# Mutational analysis of a minibinder designed against SphR

The target is the bacterial alkaline phosphatase synthesis transcriptional regulatory protein SphR.

Target sequence: MPSSVGPQSPGSALAATGGAGEVVAYTGPGWVAHRDLAVNPEQRVAAIAGQELVLTRTEFDLLATLMESKRRVRSKADLTLVLRGESYVTSYFVGEADKRAIEAHMTNLRRKLGDNPANPRYIETVRGVGYRLTAEHAA

Starting binder sequence: MRVIVEYEIPEETYQRMLREASREARAYGEPGGISEEDFAENLHEQLAADTLNAIPELEEVADFRLRIRRRRQ

Predicted complex (target, then binder):
């Protein structure tokens, strides 16, 4: 076994041992966390408070992008390019239909996170600019 | 606190950026290119994002506004 066997998630201890299994936690290498939200881009798993989320591929990609960007704001055009697989190219050519699609995906993602855009816990809208993660500690 | 950042862009530069964006839109499959209205909105949003991201001290500003002024020359 590689030495990467990790502990269980804090506060949700589940002793799961056996010859075939390791206890899987939503922490460790490859995981990015924000409050009680955790995402692993390689495994394509997202969880809140230890409960896995059921996200579409697009919703997951947007969430993972924001989690990796932390407090950096990402414009709707930039997020469109990420979904197209062009995340390193900034372009002013992205059309209104694509930006409306981003807004719709973000609305659905927030609903699945239980996030209220008027008082967000996870995803902040920067009006007229784009989206970013909320601050973990109030100013 | 409100922070306002204004960029002054020479008209020639603005028009060059619009032409480039329109060529890219056509290359990506939009035969009409991009409208000037959509380009202006994209430029505004991207400059605002870039400005906020480049200045960590602005991370917590709740009322940030970006303005673009086109300079005729």
């Amino acid at each position: 076994m590689p030495s990467s066997v990790g502990p269980q998630s804090p506060g949700s201890a589940l002793a799961a041992t056996g010859g075939a299994g390791e206890v899987v936690a939503y922490t460790g290498p490859g995981w990015v966390a924000h409050r009680d939200l955790a995402v692993n881009p390689e495994q394509r798993v997202a969880a809140i408070a230890g409960q896995e989320l059921v996200l579409t591929r697009t919703e997951f990609d947007l969430l993972a992008t924001l989690m990796e960007s932390k407090r950096r704001v990402r414009s709707k055009a930039d997020l469109t390019l990420v979904l197209r697989g062009e995340s390193y190219v900034t372009s002013y050519f992205v059309g209104e239909a694509d930006k409306r699609a981003i807004e719709a995906h973000m609305t659905n993602l927030r609903r699945k996170l239980g996030d209220n855009p008027a008082n967000p816990r996870y995803i902040e809208t920067v009006r007229g600019v784009g989206y970013r993660l909320t601050a973990e500690h109030a100013a | 606190m409100r922070v306002i950042v204004e960029y002054e862009i020479p008209e020639e530069t603005y028009q060059r950026m619009l032409r480039e964006a329109s060529r890219e839109a056509r290359a990506y499959g939009e035969p009409g290119g991009i409208s000037e209205e959509d380009f202006a909105e994209n430029l505004h949003e991207q400059l605002a994002a870039d400005t906020l991201n480049a200045i960590p001290e602005l991370e917590e500003v709740a009322d940030f506004r970006l303005r673009i002024r086109r300079r005729r020359q």

All structures and effects on binding are computed rather than measured, and reflect how a prediction model judges the interface.

(1) The variant p.Tyr28His + p.Leu43Thr is predicted to leave binding essentially unchanged. Tyr28, in binder helix 1, hydrogen-bonds to target Arg84 and rests against Arg84, Glu86 and Phe93, whereas histidine keeps only the Phe93 contact. In helix 2, threonine only grazes target Tyr92, against which leucine sits. The contacts do not explain why these losses are tolerated. The starting design remains the parent sequence.

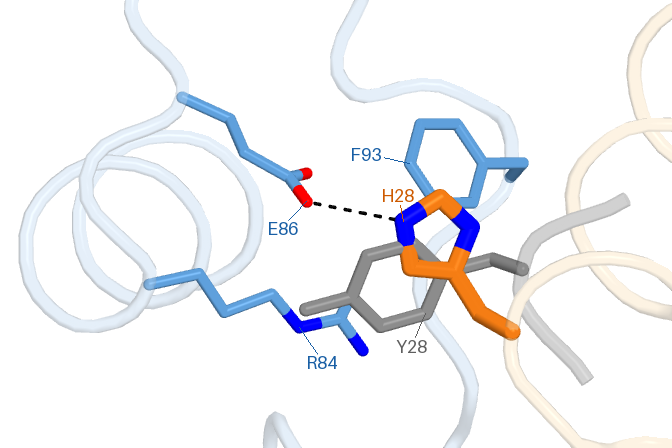
The p.Tyr28His site, with the old side chain in gray, the new one in orange, and target Arg84, Glu86 and Phe93 in blue. Here and below, any dashes link polar atoms that lie close in one sampled model; the text goes by what most predictions agree on, which may be fewer bonds.

(2) The mutation p.Ala25Phe is predicted to diminish binding. Alanine at this helix 1 position lies against target Phe93, while phenylalanine meets Val94 instead, and binder Tyr28 no longer packs against target Arg84. The space beside Phe93 probably suits a methyl group better than a ring.

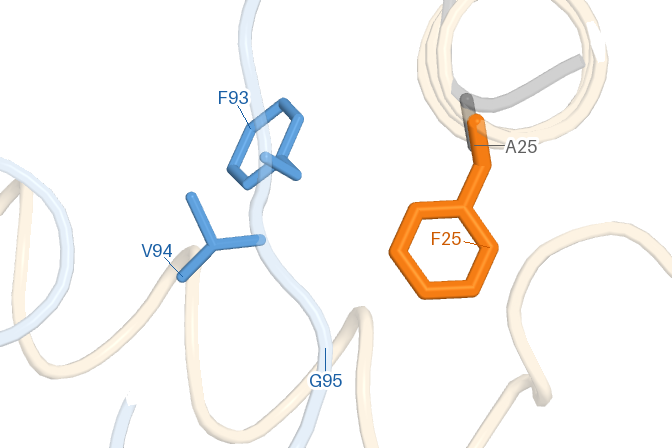
The p.Ala25Phe site with target Phe93, Val94 and Gly95.

(3) In helix 2, p.Ala49Pro is predicted to impair binding severely. Ala49 makes only glancing contact with target Val73 and Val129, yet the proline variant cannot be placed reliably on the target. Proline lacks the amide hydrogen needed for helical hydrogen bonding, so it may distort a helix that supplies much of the interface.

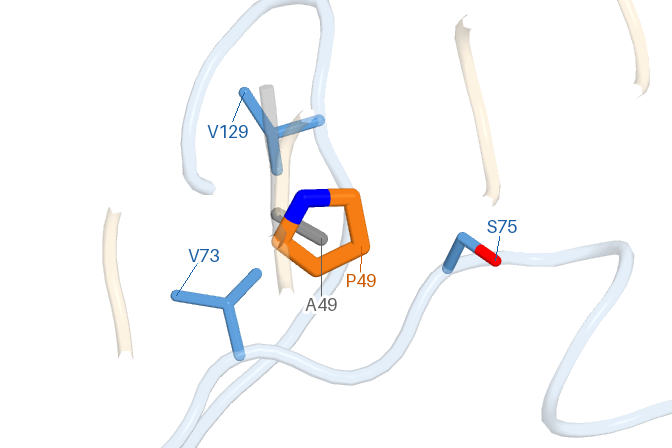
The p.Ala49Pro site with target Val73, Ser75 and Val129.

(4) The variant p.Asn53Met is predicted to diminish binding. Both side chains reach from helix 2 to target Arg72, but only asparagine hydrogen-bonds to the backbone of Val73. Other contacts rearrange, including loss of the bond between binder Gln46 and target Ser75. The asparagine amide plausibly anchors this part of the helix in a way that nonpolar methionine cannot.

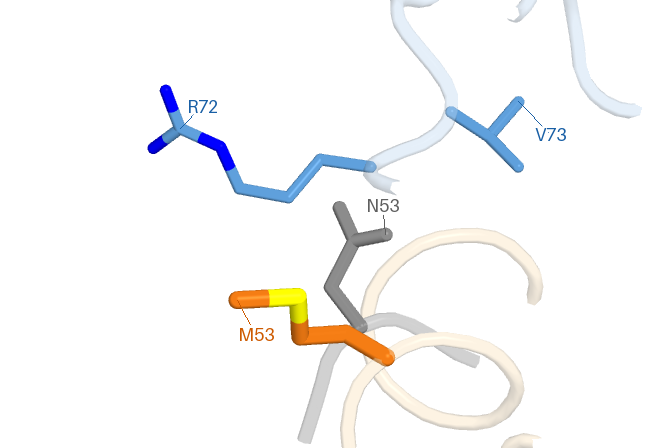
The p.Asn53Met site with target Arg72 and Val73.

(5) The mutation p.Leu43Val is predicted to improve binding. Valine preserves the contact between this helix 2 position and target Tyr92, while binder Leu52 loses contact with target Val129. The shorter side chain may seat the tyrosine ring more comfortably, although the contacts offer no clear explanation. This variant becomes the parent sequence.

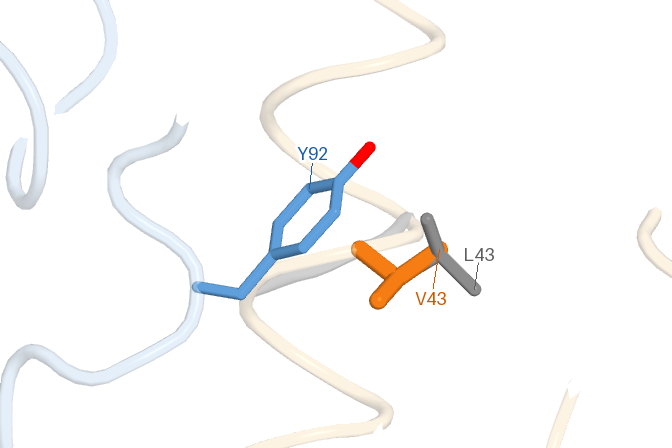
The p.Leu43Val site with target Tyr92.

(6) In the loop between helices 1 and 2, p.Ile34Ser is predicted to diminish binding sharply. Serine still touches target Phe93, but offers the ring much less nonpolar surface than isoleucine, which may account for the decline. Among other shifts, binder Gln46 loses a hydrogen bond that it makes to target Ser91 in the parent sequence.

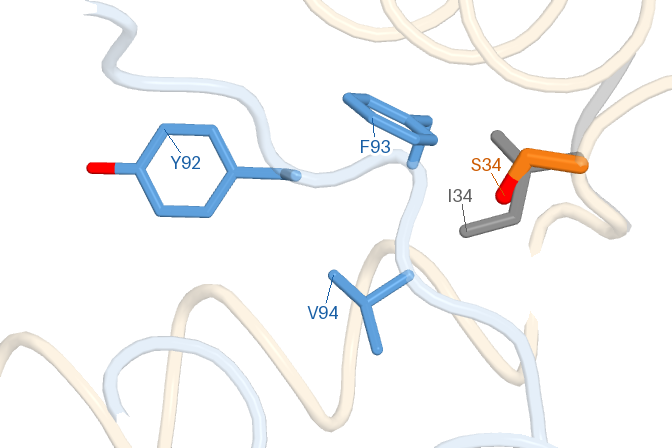
The p.Ile34Ser site with target Tyr92, Phe93 and Val94.

(7) The variant p.Ala48Gln is predicted to impair binding greatly. Either residue at this helix 2 position contacts target Val129. With glutamine, however, binder Glu41 loses its salt bridge to target Lys99, and binder Gln46 its hydrogen bond to target Ser91. A longer, polar side chain against the valine may nudge the helix away from these partners.

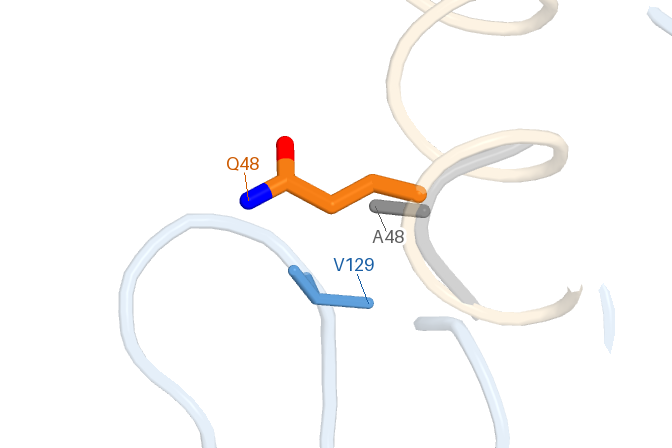
The p.Ala48Gln site with target Val129.

(8) The mutation p.Asn42Asp is predicted to diminish binding strongly. From helix 2, Asn42 lies against target Tyr92 and hydrogen-bonds to Lys99 and to the backbone of Tyr92 and Val94. Aspartate keeps the Val94 bond and forms a salt bridge with Lys99, but loses Tyr92, as do binder Ala21 and Phe39. An amide can both donate and accept hydrogen bonds, whereas a carboxylate only accepts, and the added charge apparently cannot replace the missing donor.

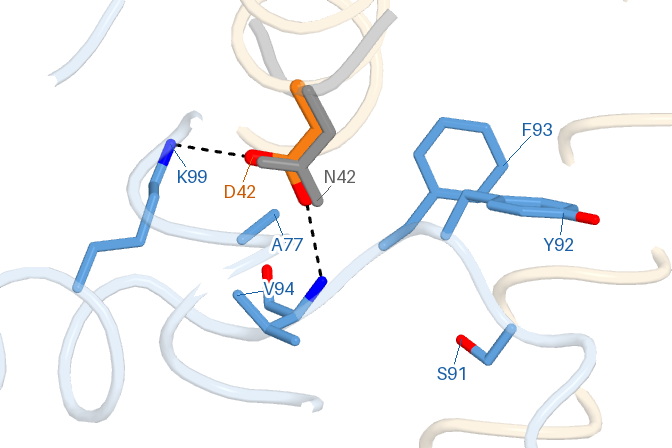
The p.Asn42Asp site with nearby target residues, including Tyr92, Val94 and Lys99.

(9) Also in helix 2, p.Phe39Val is predicted to impair binding. Phenylalanine rests against target Tyr92, which valine scarcely reaches. Binder Met17 also loses contact with target Tyr92, and binder Ala21 with target Phe93. The large ring thus appears to organize the nonpolar surface that receives both target aromatics.

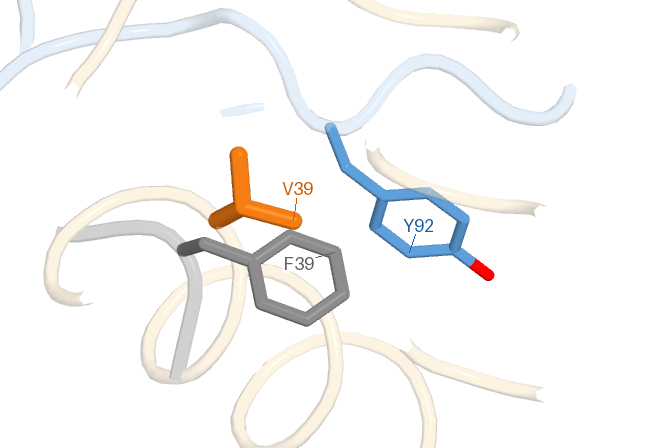
The p.Phe39Val site with target Tyr92.

(10) The variant p.Ala21Phe is predicted to diminish binding greatly. This helix 1 position still contacts target Tyr92 and Phe93, but binder Met17 and Phe39 separate from the tyrosine, and binder Asn42 loses its bond to that residue's backbone. The added bulk probably crowds neighboring side chains away from their partner.

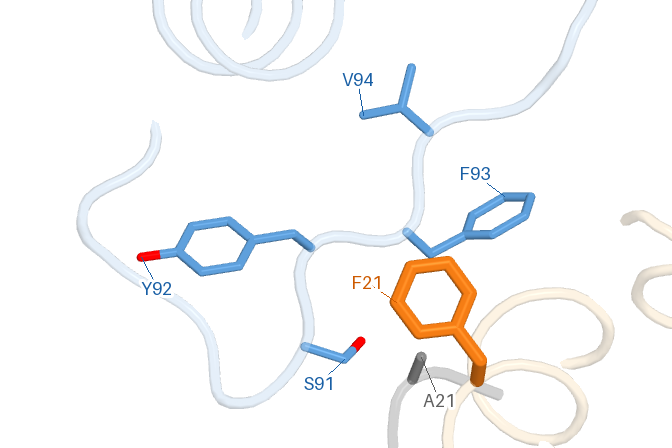
The p.Ala21Phe site with target Ser91, Tyr92, Phe93 and Val94.

(11) The combination p.Gln46Glu + p.Ala49Asp is predicted to impair binding severely. In helix 2 of the parent sequence, Gln46 hydrogen-bonds to target Ser75 and Ser91 and touches Tyr92, while binder Ala49 sits against target Val73. The variant yields no dependable bound arrangement, so its contacts cannot be read. Burying two carboxylates is likely to be costly, but their effects cannot be separated.

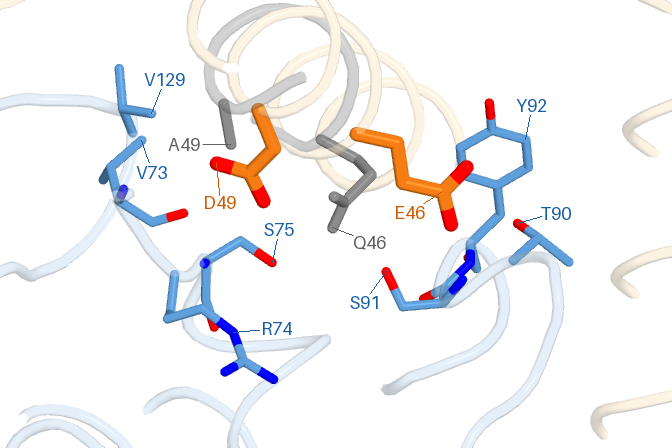
The p.Gln46Glu + p.Ala49Asp variant overlaid on the parent's pose, with target residues including Val73, Ser75, Ser91 and Tyr92.

(12) In helix 1, p.Glu24Tyr + p.Tyr28Ile is predicted to diminish binding sharply. Tyr24 retains contact with target Phe93 and adds Val89. Binder Ile28 only brushes target Arg84, giving up the tyrosine's hydrogen bond to Glu86 and its packing against Glu86 and Phe93. Since histidine keeps the Phe93 contact in variant 1, a ring at position 28 may matter, although neither variant isolates that position.

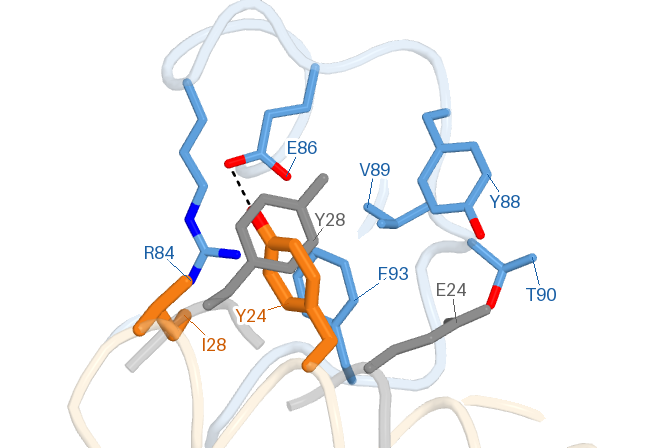
The p.Glu24Tyr + p.Tyr28Ile sites with target residues including Arg84, Glu86, Val89 and Phe93.

(13) The mutation p.Phe39Leu is predicted to impair binding greatly. Leucine loses target Tyr92 and finds no consistent partner. Binder Met17 also leaves that tyrosine, and binder Ala21 and Glu24 leave target Phe93. Together with variant 9, this suggests that position 39 needs an aromatic ring and that hydrophobicity alone is insufficient. Why leucine fares worse than valine is unclear.

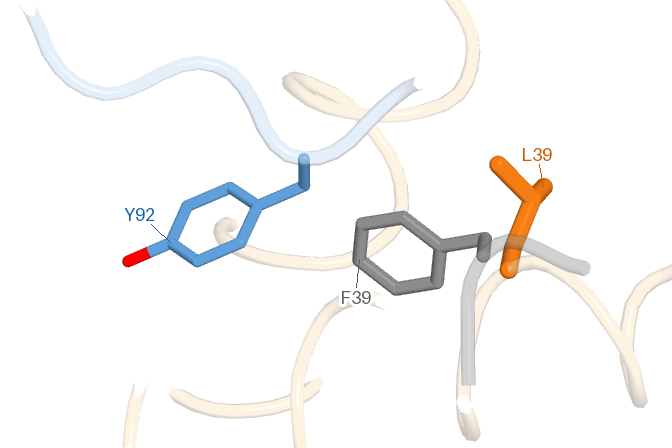
The p.Phe39Leu site with target Tyr92.

(14) The variant p.Glu24Ala + p.Gln46Asp is predicted to diminish binding. Binder Ala24 still touches target Phe93, and binder Asp46 retains the hydrogen bonds to target Ser75 and Ser91 and the contact with Tyr92. The contacts therefore do not explain the result. A negative charge near target Asp78 could be unfavorable, but either mutation may be responsible.

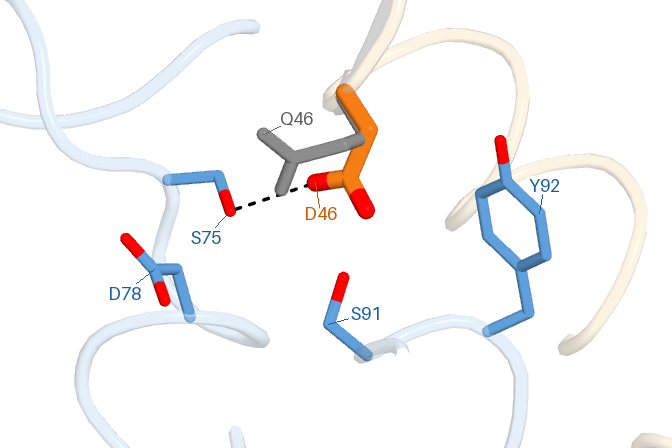
The p.Gln46Asp site with target Ser75, Asp78, Ser91 and Tyr92.

(15) Together, p.Glu45Lys + p.Glu59Ala are predicted to impair binding strongly. In helix 2, Glu45 forms salt bridges with target Lys76 and Lys99, whereas lysine touches Gly128 and puts a like charge beside Lys76. In helix 3, Ala59 keeps a backbone hydrogen bond to target Arg71 but loses the salt bridge to it and the bond to Arg132. Both mutations remove acids facing basic target residues, so poorer charge pairing is the likely cause.

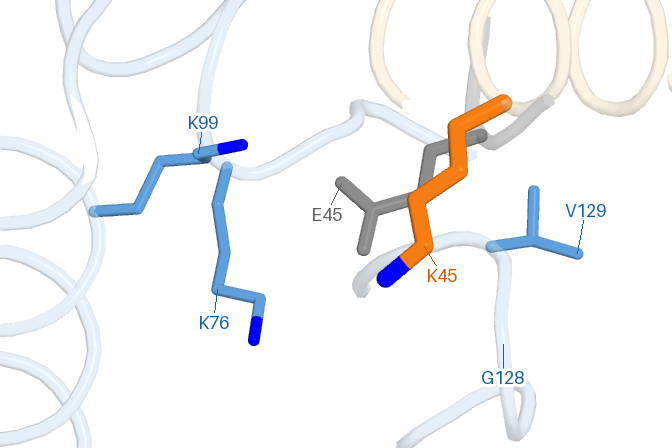
The p.Glu45Lys site with target Lys76, Lys99, Gly128 and Val129.

(16) The combination p.Phe39Ile + p.Val43Ala is predicted to diminish binding severely. Both parent residues contact target Tyr92, and neither replacement holds a stable contact with the target. The binder shifts position, and its Ala21 and Glu24 lose target Phe93. Shrinking both side chains probably leaves the tyrosine poorly supported, consistent with the other substitutions of Phe39, although the contribution of Ala43 is unresolved.

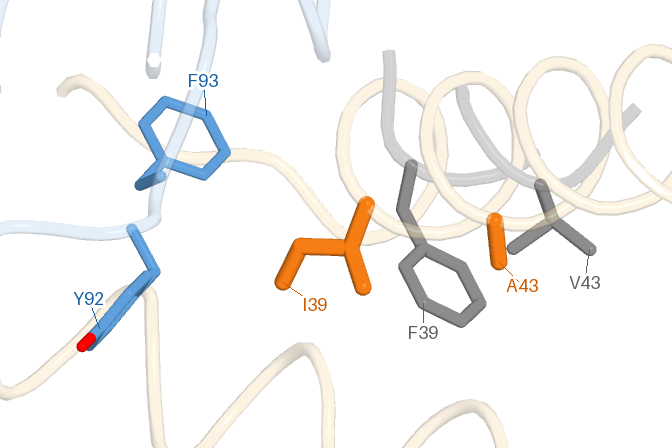
The p.Phe39Ile + p.Val43Ala sites with target Tyr92 and Phe93.

(17) The variant p.Asp38Ile + p.Glu59Asp is predicted to boost binding. In helix 2, Asp38 lies near the like-charged target Glu96, while isoleucine packs against that residue. In helix 3, Asp59 gives up the backbone hydrogen bonds of Glu59 but forms salt bridges with both target Arg71 and Arg132, where glutamate bridges only Arg71. Relieved repulsion, broader charge pairing or both may underlie the gain. Both mutations enter the parent sequence.

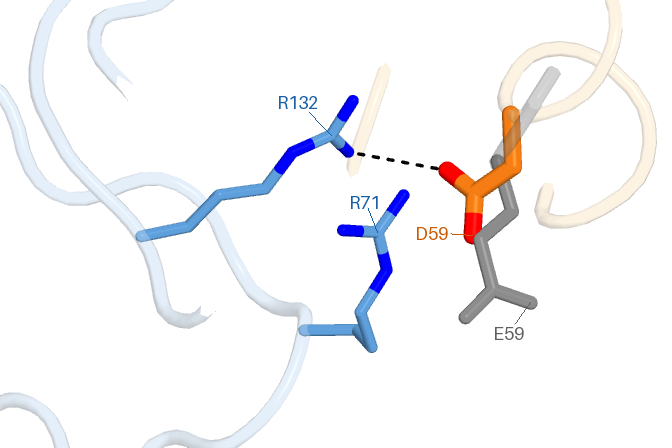
The p.Glu59Asp site with target Arg71 and Arg132.

(18) In helix 2, p.Glu41Arg + p.Glu45Gln is predicted to impair binding greatly. Both glutamates form salt bridges with target Lys99, which their replacements hardly touch. Contact with target Val129 fades, and binder Gln46 no longer rests against target Tyr92. As in variant 15, the lysine seems to favor acidic partners, although neither mutation is tested alone.

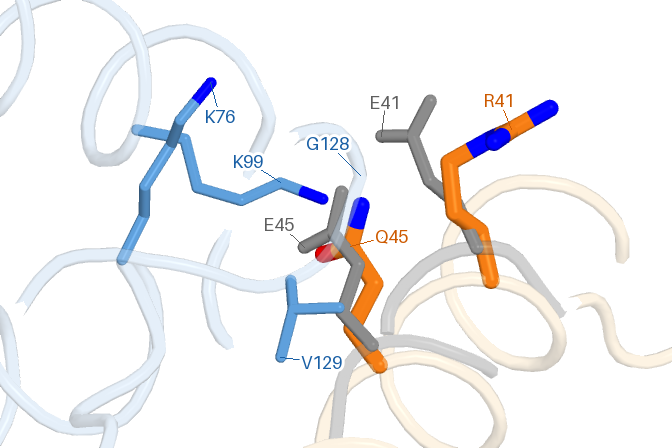
The p.Glu41Arg + p.Glu45Gln sites with target Lys76, Lys99, Gly128 and Val129.

The best design is variant 17, which carries p.Asp38Ile + p.Leu43Val + p.Glu59Asp. It is predicted to bind far better than the starting design, and its interface is modelled with confidence.

Final binder sequence: MRVIVEYEIPEETYQRMLREASREARAYGEPGGISEEIFAENVHEQLAADTLNAIPELDEVADFRLRIRRRRQ

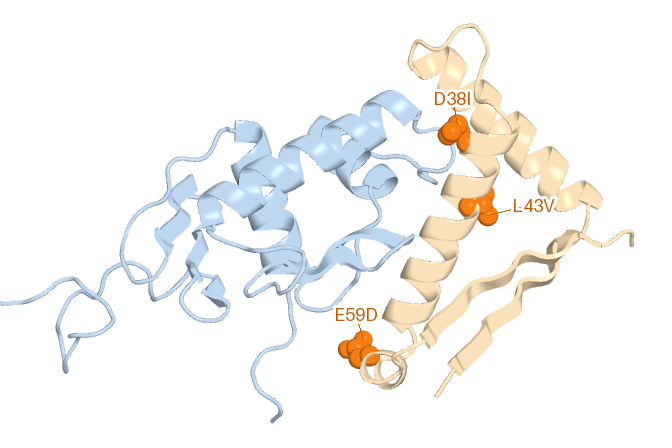
The final complex, with the target in pale blue, the binder in pale orange, and the side chains that differ from the start as orange spheres.

The predictions favor a binder that fits closely around the target loop residues Tyr92 and Phe93. Binder Met17, Phe39 and Val43 receive the tyrosine, with an aromatic ring preferred at 39 and valine preferred over leucine at 43. Binder Tyr28 and a nonpolar Ile34 meet the phenylalanine. Small side chains are favored at binder positions 21 and 25, beside these rings, and at 48 and 49, facing target Val129 and Val73.

Around this core, the predictions favor neutral amides at binder Asn42 and Asn53, which bond to the target backbone, and less certainly at Gln46. Evidence from paired mutations supports acids at binder positions 41 and 45 opposite target Lys99, aspartate at 59 opposite target Arg71 and Arg132, and an uncharged residue at 38 beside target Glu96. The changes to avoid are added bulk at the alanine positions, proline within helix 2, aliphatic replacements for Phe39, acids in place of the interfacial amides, and positive charge facing the target lysines.